Trying substitutions in an antibody Fv against a bacterial acylphosphatase

The target is a bacterial acylphosphatase, and the binder is an antibody Fv, with residues numbered sequentially along each chain shown.

Target sequence: MKQVYLLVSGFVQGVGYRAFVRREAEKLGLTGWVRNLSDNRVEVVVQSSDKKTLEKFVKICEKGPFLAEVRDTAIEWQEPSETFSEFEQKPSV

Starting heavy and light chains: VH: QVQLKQSGPGLVQPSQSLSITCTVSGFSLSKFNIHWVRQSPGKGLEWLGVIYGNGKKRYNTPFTSRLSINKDNSKSQVFFKMNSLQSNDTAIYYCARGFEPGKNTPAYWGQGTLVTVSA VL: DILLTQSPVILSVSPGERVSFSCRASQSVRMFFHWYQQRTNGSPRLLIKYILQKIDGIPSRFSGSGSGTDFTLSINSVESEDIADYYCQQHNDKPYTFGAGTKLELK

A model of the two together, with the target as the first chain:
């Protein structure tokens, strides 16, 4: 099991970014969550046993949906300490 | 309430070993990463290593041969051991928890353990 | 190792003044950059994570800014309780590293 944390900046709130991320994660069979931050950024946590699928998902998030403008994406490979059963949109913080 | 309580201060002879127990409450060690950081006049704040919620470990390179971090999730305890101490290992040693599960931003810190290595 | 260089070493100001703390990284730390406060005899206290996200309970007078290699912590009206050492920290690359600190003191 591998885990990636993404922090996404740009014009990424109010443009369908979180719904896009959830949909793409579900298509790839990925679990985790996405949420808006009060500083206009978006953060994502995603898990899979397949590193290649996670790398593909990272590239999808860097592109974003048509209306978004992703200016920067910072990623961190993490050690998973829990298993997620679905991909969730969490409350904004 | 999140707390990290460290075992008391130590006086250590040169070439001896240091052991510190970090006892935690208010969260599960199986979900959070615990970092160890020391603070000395010569080198300031220095990251020593981490034990992850899943039990994996990573040490700062200069310490890999003499540092051992272990934990017992059921006892809510993290064990720090460093061998072959010298006078320049005199420092305050801290354990610190990540902000959220899986996060590596040390956010909740123990009170620190002053370790003095006699000259 | 990523070197974090803080300037100045000491900031001496009057109460109510605006102050800024500078931290420069030897290479990009992207957004994995944080600020800590340490009062005399205290443990480090996380103030701001990921450049600009203020921790709950931190006064509104504190703010963070910057990107990549250049970062700033600001206090828009210094109070006596803000007297402390301030450290920057990165977790973009292991080993995680801290700056040497800036001491804030009152005139």
């Amino acid at each position: 099991m591998k885990q990636v944390y993404l922090l996404v900046s740009g014009f990424v709130q109010g443009v369908g970014y979180r719904a896009f991320v959830r949909r793409e994660a579900e298509k790839l069979g990925l679990t985790g969550w996405v949420r808006n931050l009060s500083d206009n950024r978006v953060e994502v946590v995603v898990q899979s046993s397949d590193k290649k699928t996670l790398e593909k998902f990272v590239k999808i998030c860097e592109k974003g949906p048509f209306l978004a403008e992703v200016r920067d994406t910072a990623i961190e490979w993490q050690e998973p300490s829990e298993t997620f059963s679905e991909f969730e949109q969490k409350p904004s913080v | 309430q999140v707390q990290l309580k460290q075992s008391g201060p130590g006086l250590v002879q040169p070439s001896q070993s240091l052991s510190i127990t970090c006892t935690v409450s208010g969260f599960s060690l199986s979900k959070f990463n615990i970092h160890w950081v020391r603070q000395s006049p010569g080198k300031g704040l220095e990251w020593l290593g981490v034990i992850y919620g899943n039990g994996k470990k990573r040490y700062n390179t200069p310490f890999t041969s003499r540092l051992s971090i272990n934990k017992d999730n059921s006892k809510s305890q993290v064990f720090f051991k460093m061998n072959s101490l010298q006078s320049n290992d005199t420092a305050i040693y801290y354990c610190a928890r990540g902000f959220e599960p899986g996060k590596n931003t040390p956010a909740y810190w123990g009170q620190g353990t002053l370790v003095t290595v006699s000259a | 190792d990523i070197l974090l260089t803080q300037s100045p070493v000491i900031l001496s100001v009057s109460p109510g003044e605006r102050v800024s703390f500078s931290c420069r990284a030897s290479q990009s730390v992207r957004m994995f950059f944080h600020w800590y406060q340490q009062r005399t005899n205290g443990s480090p206290r996380l103030l701001i994570k990921y450049i600009l996200q203020k921790i709950d309970g931190i006064p509104s007078r504190f703010s963070g800014s910057g990107s990549g290699t250049d970062f700033t912590l600001s206090i828009n009206s210094v109070e006596s309780e803000d007297i402390a050492d301030y450290y920057c920290q990165q977790h973009n690359d292991k080993p995680y590293t801290f700056g040497a600190g800036t001491k804030l003191e009152l005139k």

Every structure here is computed, and every effect on binding is a model's reasonable guess rather than a measurement.

1. Does heavy Lys103Arg impair binding of this antibody to the target? No, binding is predicted to improve, so Arg103 joins the incumbent. The residue sits in CDR-H3, where the lysine packs against the target's Tyr5 and forms a salt bridge with its Glu43, despite having the like-charged Arg35 close by. Arginine keeps all of that and adds a hydrogen bond to Tyr5. Its larger, still positive head group probably lets it serve both partners at once.

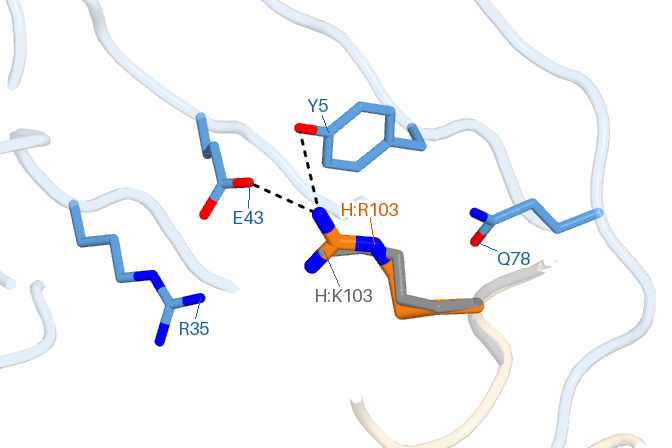
Heavy Lys103Arg, with the old side chain in gray, the new one in orange and target residues Tyr5, Arg35, Glu43 and Gln78 in blue. In every panel, a dashed line is a polar contact in that particular model; the discussion ignores those that don't recur across predictions.

2. Would heavy Asn54Gln likely compromise the hold of the antibody on the target? Yes, the hold is predicted to weaken, and the incumbent keeps Asn54. This CDR-H2 asparagine hydrogen-bonds to the target's Glu79. Glutamine, one carbon longer, keeps that bond and packs on Glu79 as well, while light Met31 picks up packing on the target's Arg41. On paper nothing is lost, so the contacts don't explain the result.

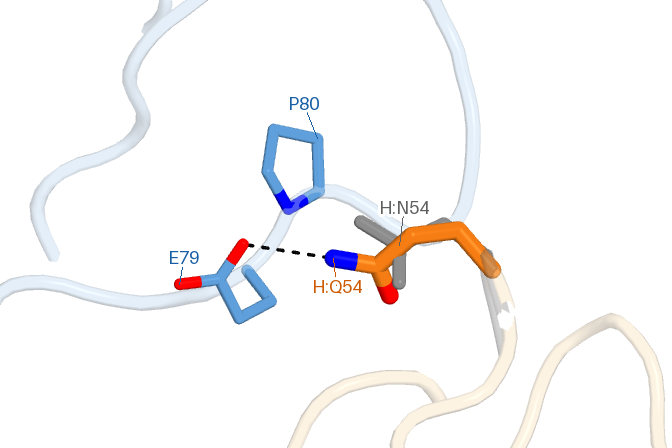
Heavy Asn54Gln beside target residues Glu79 and Pro80.

3. Would light Arg30Lys tighten or loosen the grip on the target? Tighten it, according to the prediction, and Lys30 is carried forward. Arg30, in CDR-L1, packs on the target's Ala74. The lysine keeps the positive charge but makes only slight contact with Thr73 and Ala74, and heavy Arg103 loses its hydrogen bond to Tyr5 in the same model. The contacts look poorer, not richer, so they leave the gain unexplained.

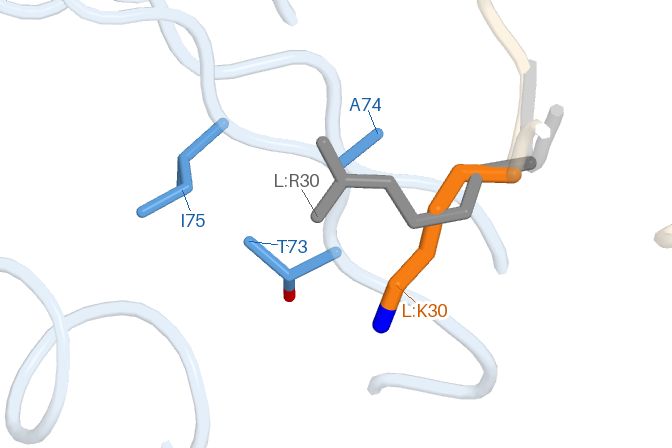
Light Arg30Lys beside target residues Thr73, Ala74 and Ile75.

4. Would ordering light Phe32His give me a better binder than I have now? No, I should expect a much worse one, so Phe32 stays. This CDR-L1 phenylalanine packs across the target's Tyr5, Ala74, Ile75 and Glu76. Histidine keeps only the packing on Ala74, though its side chain gains a hydrogen bond to the backbone of Ile75. Histidine is the more polar of the two, and that probably suits a spot beside Ala74 and Ile75 poorly.

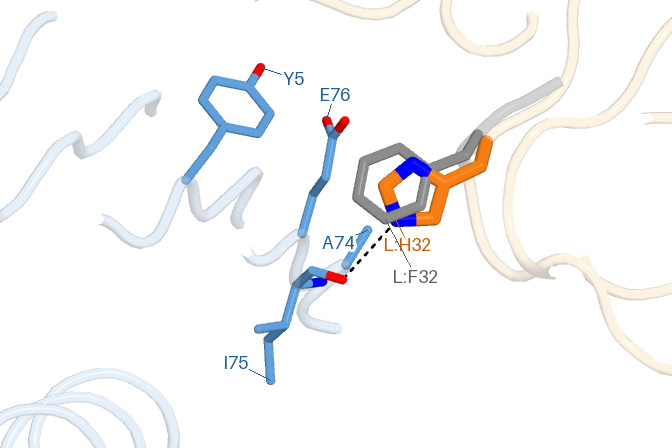
Light Phe32His beside target residues Tyr5, Ala74, Ile75 and Glu76.

5. Is the trio of heavy Arg103Lys, light Lys30Thr and light Leu52Met likely to make the antibody stickier toward the target? No, stickiness is predicted to stay about the same, and the incumbent is unchanged. Lysine at heavy 103 still packs on the target's Tyr5 and pairs with Glu43. Threonine at light 30 packs on Ala74, where the lysine made only slight contact. In CDR-L2, methionine packs on Asp39 and Arg41 just as Leu52 does. With three changes made together, small gains and losses could be cancelling, and none can be judged alone.

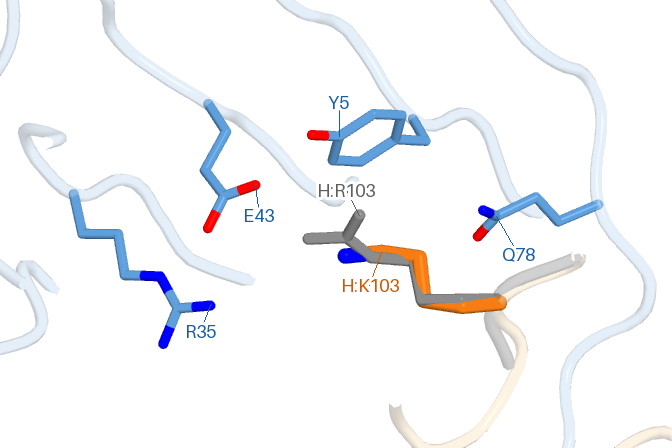
Heavy Arg103Lys beside target residues Tyr5, Arg35, Glu43 and Gln78.

6. Does light Phe32Leu impair binding of this antibody to the target? No, binding is predicted to be left about where it was, and the incumbent keeps Phe32. Leucine holds on to the packing against the target's Ala74 but gives up Tyr5, Ile75 and Glu76, while heavy Arg103 regains its hydrogen bond to Tyr5. Set beside the histidine candidate, this suggests that a greasy side chain matters more here than an aromatic ring.

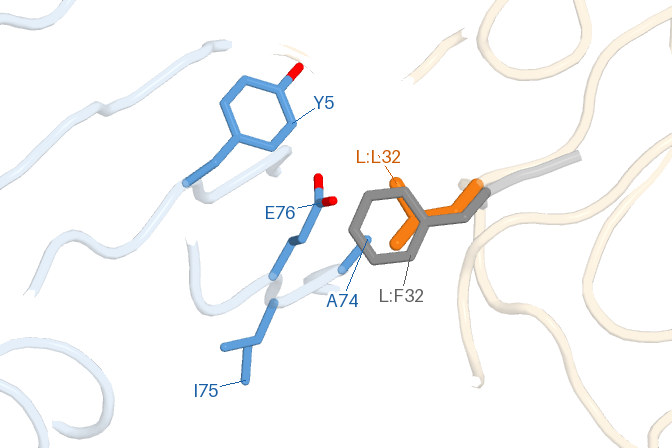
Light Phe32Leu beside target residues Tyr5, Ala74, Ile75 and Glu76.

7. Would heavy Arg103Ile likely compromise the hold of the antibody on the target? Yes, and badly, by the model's estimate; Arg103 stays. The incumbent's arginine packs on the target's Tyr5 and forms a salt bridge with Glu43. Isoleucine still packs on Tyr5, but it has no charge to offer, so Glu43 loses its partner. That loss is the likeliest reason for the drop.

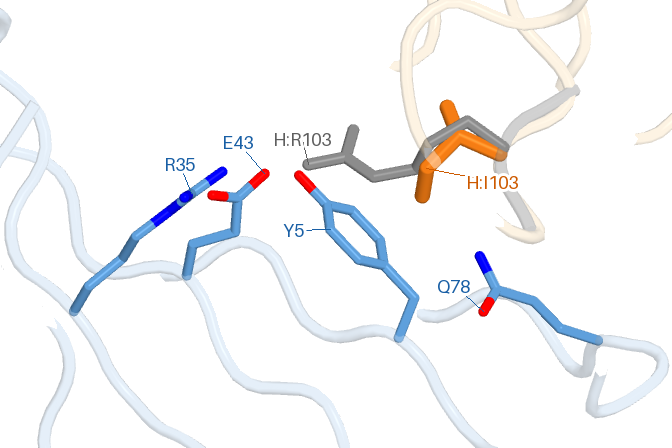
Heavy Arg103Ile beside target residues Tyr5, Arg35, Glu43 and Gln78.

8. Would light Leu52Ala tighten or loosen the grip on the target? Neither, by the prediction, and Leu52 stays in the incumbent. The leucine packs on the target's Asp39 and Arg41, and the much smaller alanine hardly reaches them. Both of those target residues are charged, so a greasy side chain probably gains little from lying against them.

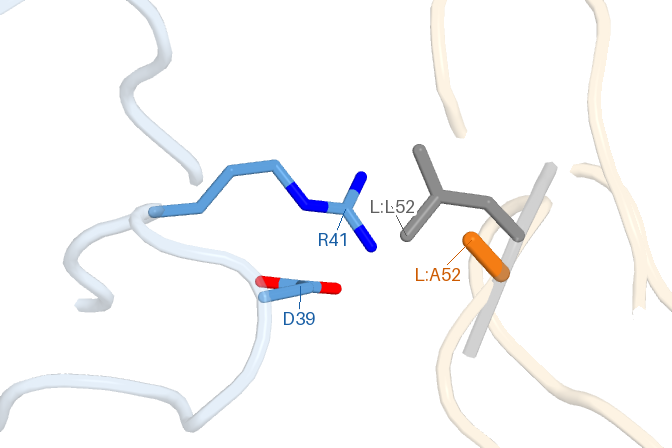
Light Leu52Ala beside target residues Asp39 and Arg41.

9. Would ordering heavy Ser30Val give me a better binder than I have now? No, the candidate is expected to be equivalent, and the incumbent stands. Ser30, in CDR-H1, lies at the rim of the interface, with only marginal contact to the target's Ser81. Valine is greasier but no better engaged, so there is probably little here for a side chain to win or lose.

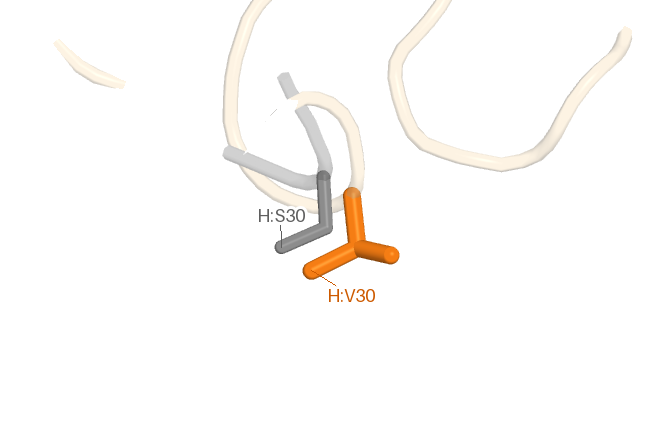
Heavy Ser30Val, with no target residue close enough to be drawn.

10. Is light Tyr50Gln likely to make the antibody stickier toward the target? No, the prediction is roughly level, so Tyr50 is kept. This CDR-L2 tyrosine packs on the target's Tyr5 and Leu7, and its backbone hydrogen-bonds to Arg41. Glutamine trades the packing on Tyr5 for a hydrogen bond to it, and keeps both the Leu7 contact and the backbone bond. The exchange is probably close to even.

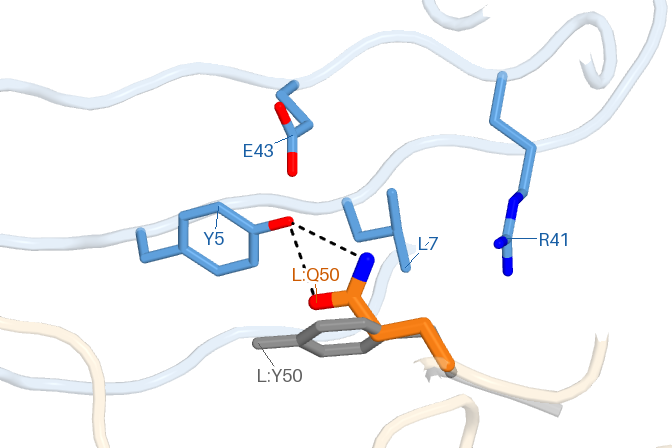
Light Tyr50Gln beside target residues Tyr5, Leu7, Arg41 and Glu43.

11. Does light Met31Leu impair binding of this antibody to the target? Yes, binding is predicted to be severely impaired, and Met31 stays. In CDR-L1, the methionine packs along the target's Leu7, Ser9, Asp72, Thr73 and Ala74. Leucine is just as greasy but shorter, and it keeps only Leu7 and Ala74. Heavy Arg103 regains its hydrogen bond to Tyr5, which evidently doesn't make up the difference in the model. Lost reach is the probable cause.

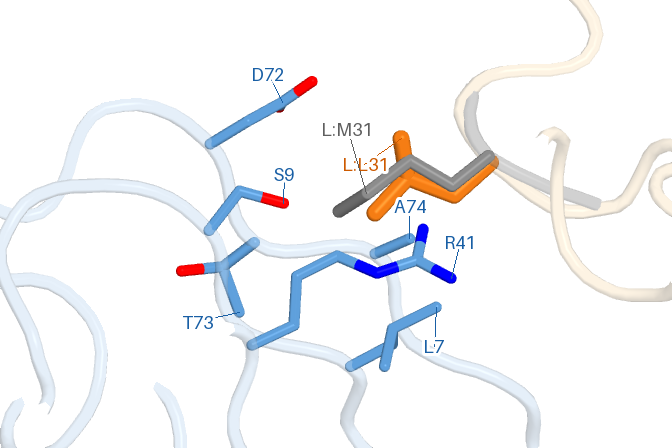
Light Met31Leu beside target residues Leu7, Ser9, Arg41, Asp72, Thr73 and Ala74.

12. Would heavy Glu100Pro, light Tyr50Gly and light Leu52Ile together likely compromise the hold of the antibody on the target? Yes, the hold is predicted to be far weaker, and the incumbent is untouched. In the incumbent, Glu100 of CDR-H3 forms a salt bridge with the target's Arg35, Tyr50 packs on Tyr5 and Leu7, and Leu52 packs on Asp39 and Arg41. For this candidate the model can't settle on a reliable placement, so there are no new contacts to read. Proline can't replace the charge of Glu100, which may contribute, but the three changes were never separated.

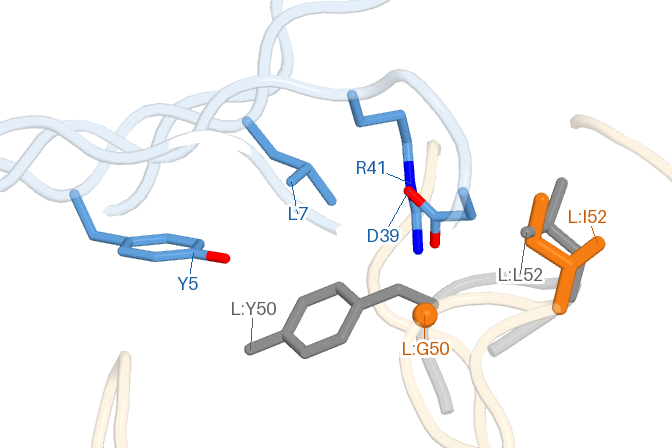
Light Tyr50Gly and Leu52Ile beside target residues Tyr5, Leu7, Asp39 and Arg41.

13. Would heavy Ser30Gly, Lys56Asn and Gly102Phe together tighten or loosen the grip on the target? Tighten it, the model predicts, and all three enter the incumbent. Gly30 remains marginal beside the target's Ser81. In CDR-H2, Lys56 gives up a salt bridge with Glu79, and Asn56 replaces it with a hydrogen bond and packing. In CDR-H3, Gly102 hardly touches the target, whereas Phe102 packs on Tyr5, Trp33 and Val45 and makes a backbone hydrogen bond to Gln78. Asn54 also gains a hydrogen bond to the backbone of Pro80, while Arg103 no longer packs on Tyr5. The new aromatic contacts are a plausible source of the gain, but the trio was only tried together.

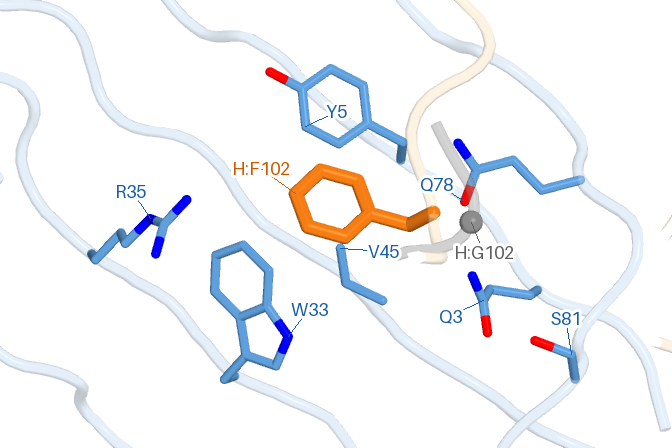
Heavy Gly102Phe beside target residues Gln3, Tyr5, Trp33, Arg35, Val45, Gln78 and Ser81.

14. Would ordering heavy Tyr52Trp give me a better binder than I have now? No, a worse one is expected, and Tyr52 stays. This CDR-H2 tyrosine packs on the target's Glu79, and so does the bulkier tryptophan. The listed contact is the same before and after, so it doesn't account for the loss.

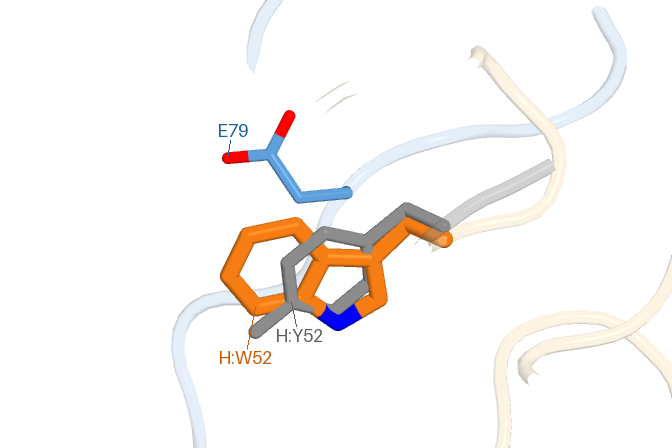
Heavy Tyr52Trp beside target residue Glu79.

15. Is the set of heavy Gly53Leu, light Gln53Glu and light His91Tyr likely to make the antibody stickier toward the target? No, it is predicted to be far less sticky, and the incumbent holds. Before the change, heavy Gly53 lies near the target's Ser81, light Gln53 makes slight contact with Leu37, Asp39 and Arg41, and light His91 hydrogen-bonds to Glu76. The model finds no dependable placement for the new candidate, so the contacts can't say which substitution does the harm.

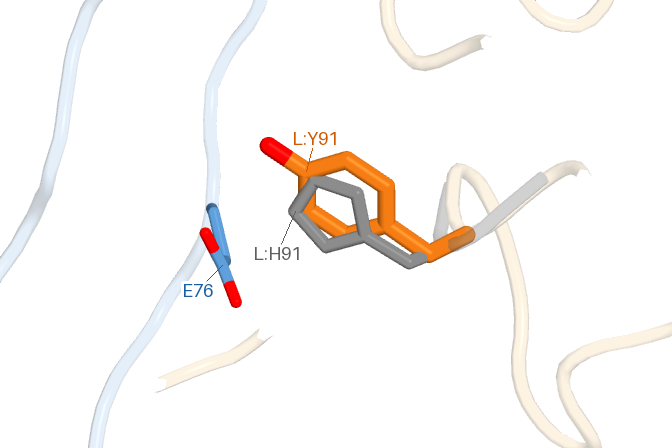
Light His91Tyr beside target residue Glu76, with the variant laid onto the earlier design's pose.

The overall best is therefore the incumbent from the thirteenth candidate, carrying heavy Ser30Gly, Lys56Asn, Gly102Phe and Lys103Arg and light Arg30Lys. It is predicted to bind far better than the starting antibody.

Best heavy and light chains: VH: QVQLKQSGPGLVQPSQSLSITCTVSGFSLGKFNIHWVRQSPGKGLEWLGVIYGNGNKRYNTPFTSRLSINKDNSKSQVFFKMNSLQSNDTAIYYCARGFEPFRNTPAYWGQGTLVTVSA VL: DILLTQSPVILSVSPGERVSFSCRASQSVKMFFHWYQQRTNGSPRLLIKYILQKIDGIPSRFSGSGSGTDFTLSINSVESEDIADYYCQQHNDKPYTFGAGTKLELK

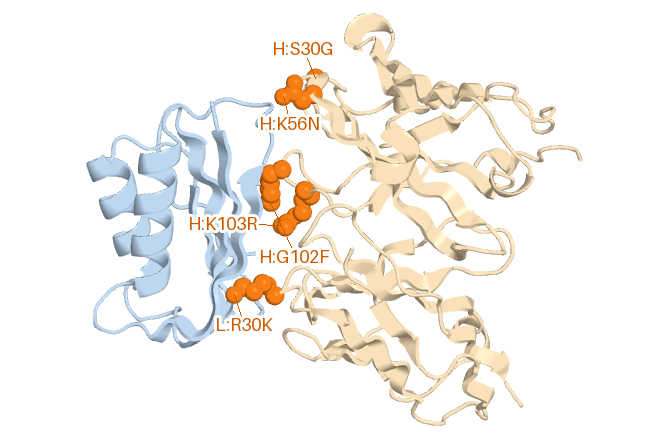
The whole complex, with the target in pale blue, the antibody in pale orange and the side chains that differ from the start as orange spheres.

What does this target want from a binder? The predictions favor a mix of greasy and charged contacts centered on the target's Tyr5. At heavy 103 they favor a positive side chain facing Glu43: arginine beats lysine in the one direct comparison, and uncharged isoleucine fares badly. Heavy Glu100 pairs with Arg35 and looks worth keeping, though its replacement was only tried in company. Phe102 appears to suit the patch of Tyr5, Trp33 and Val45, with the same caution.

On the light chain, position 31 wants the long, greasy reach of methionine, and even leucine falls short. Position 32 wants a nonpolar side chain, phenylalanine or leucine, rather than histidine. Lysine is preferred to arginine at position 30; in the best design it reaches Asp72 with a salt bridge, although that contact wasn't there when the swap was first made. Positions 50 and 52 are more forgiving, accepting glutamine and alanine respectively.

Near Glu79, the predictions favor leaving heavy Tyr52 and Asn54 alone, since larger versions of each do worse for reasons the contacts don't show. Above all, they advise against removing the charge at heavy 103 or shortening light Met31.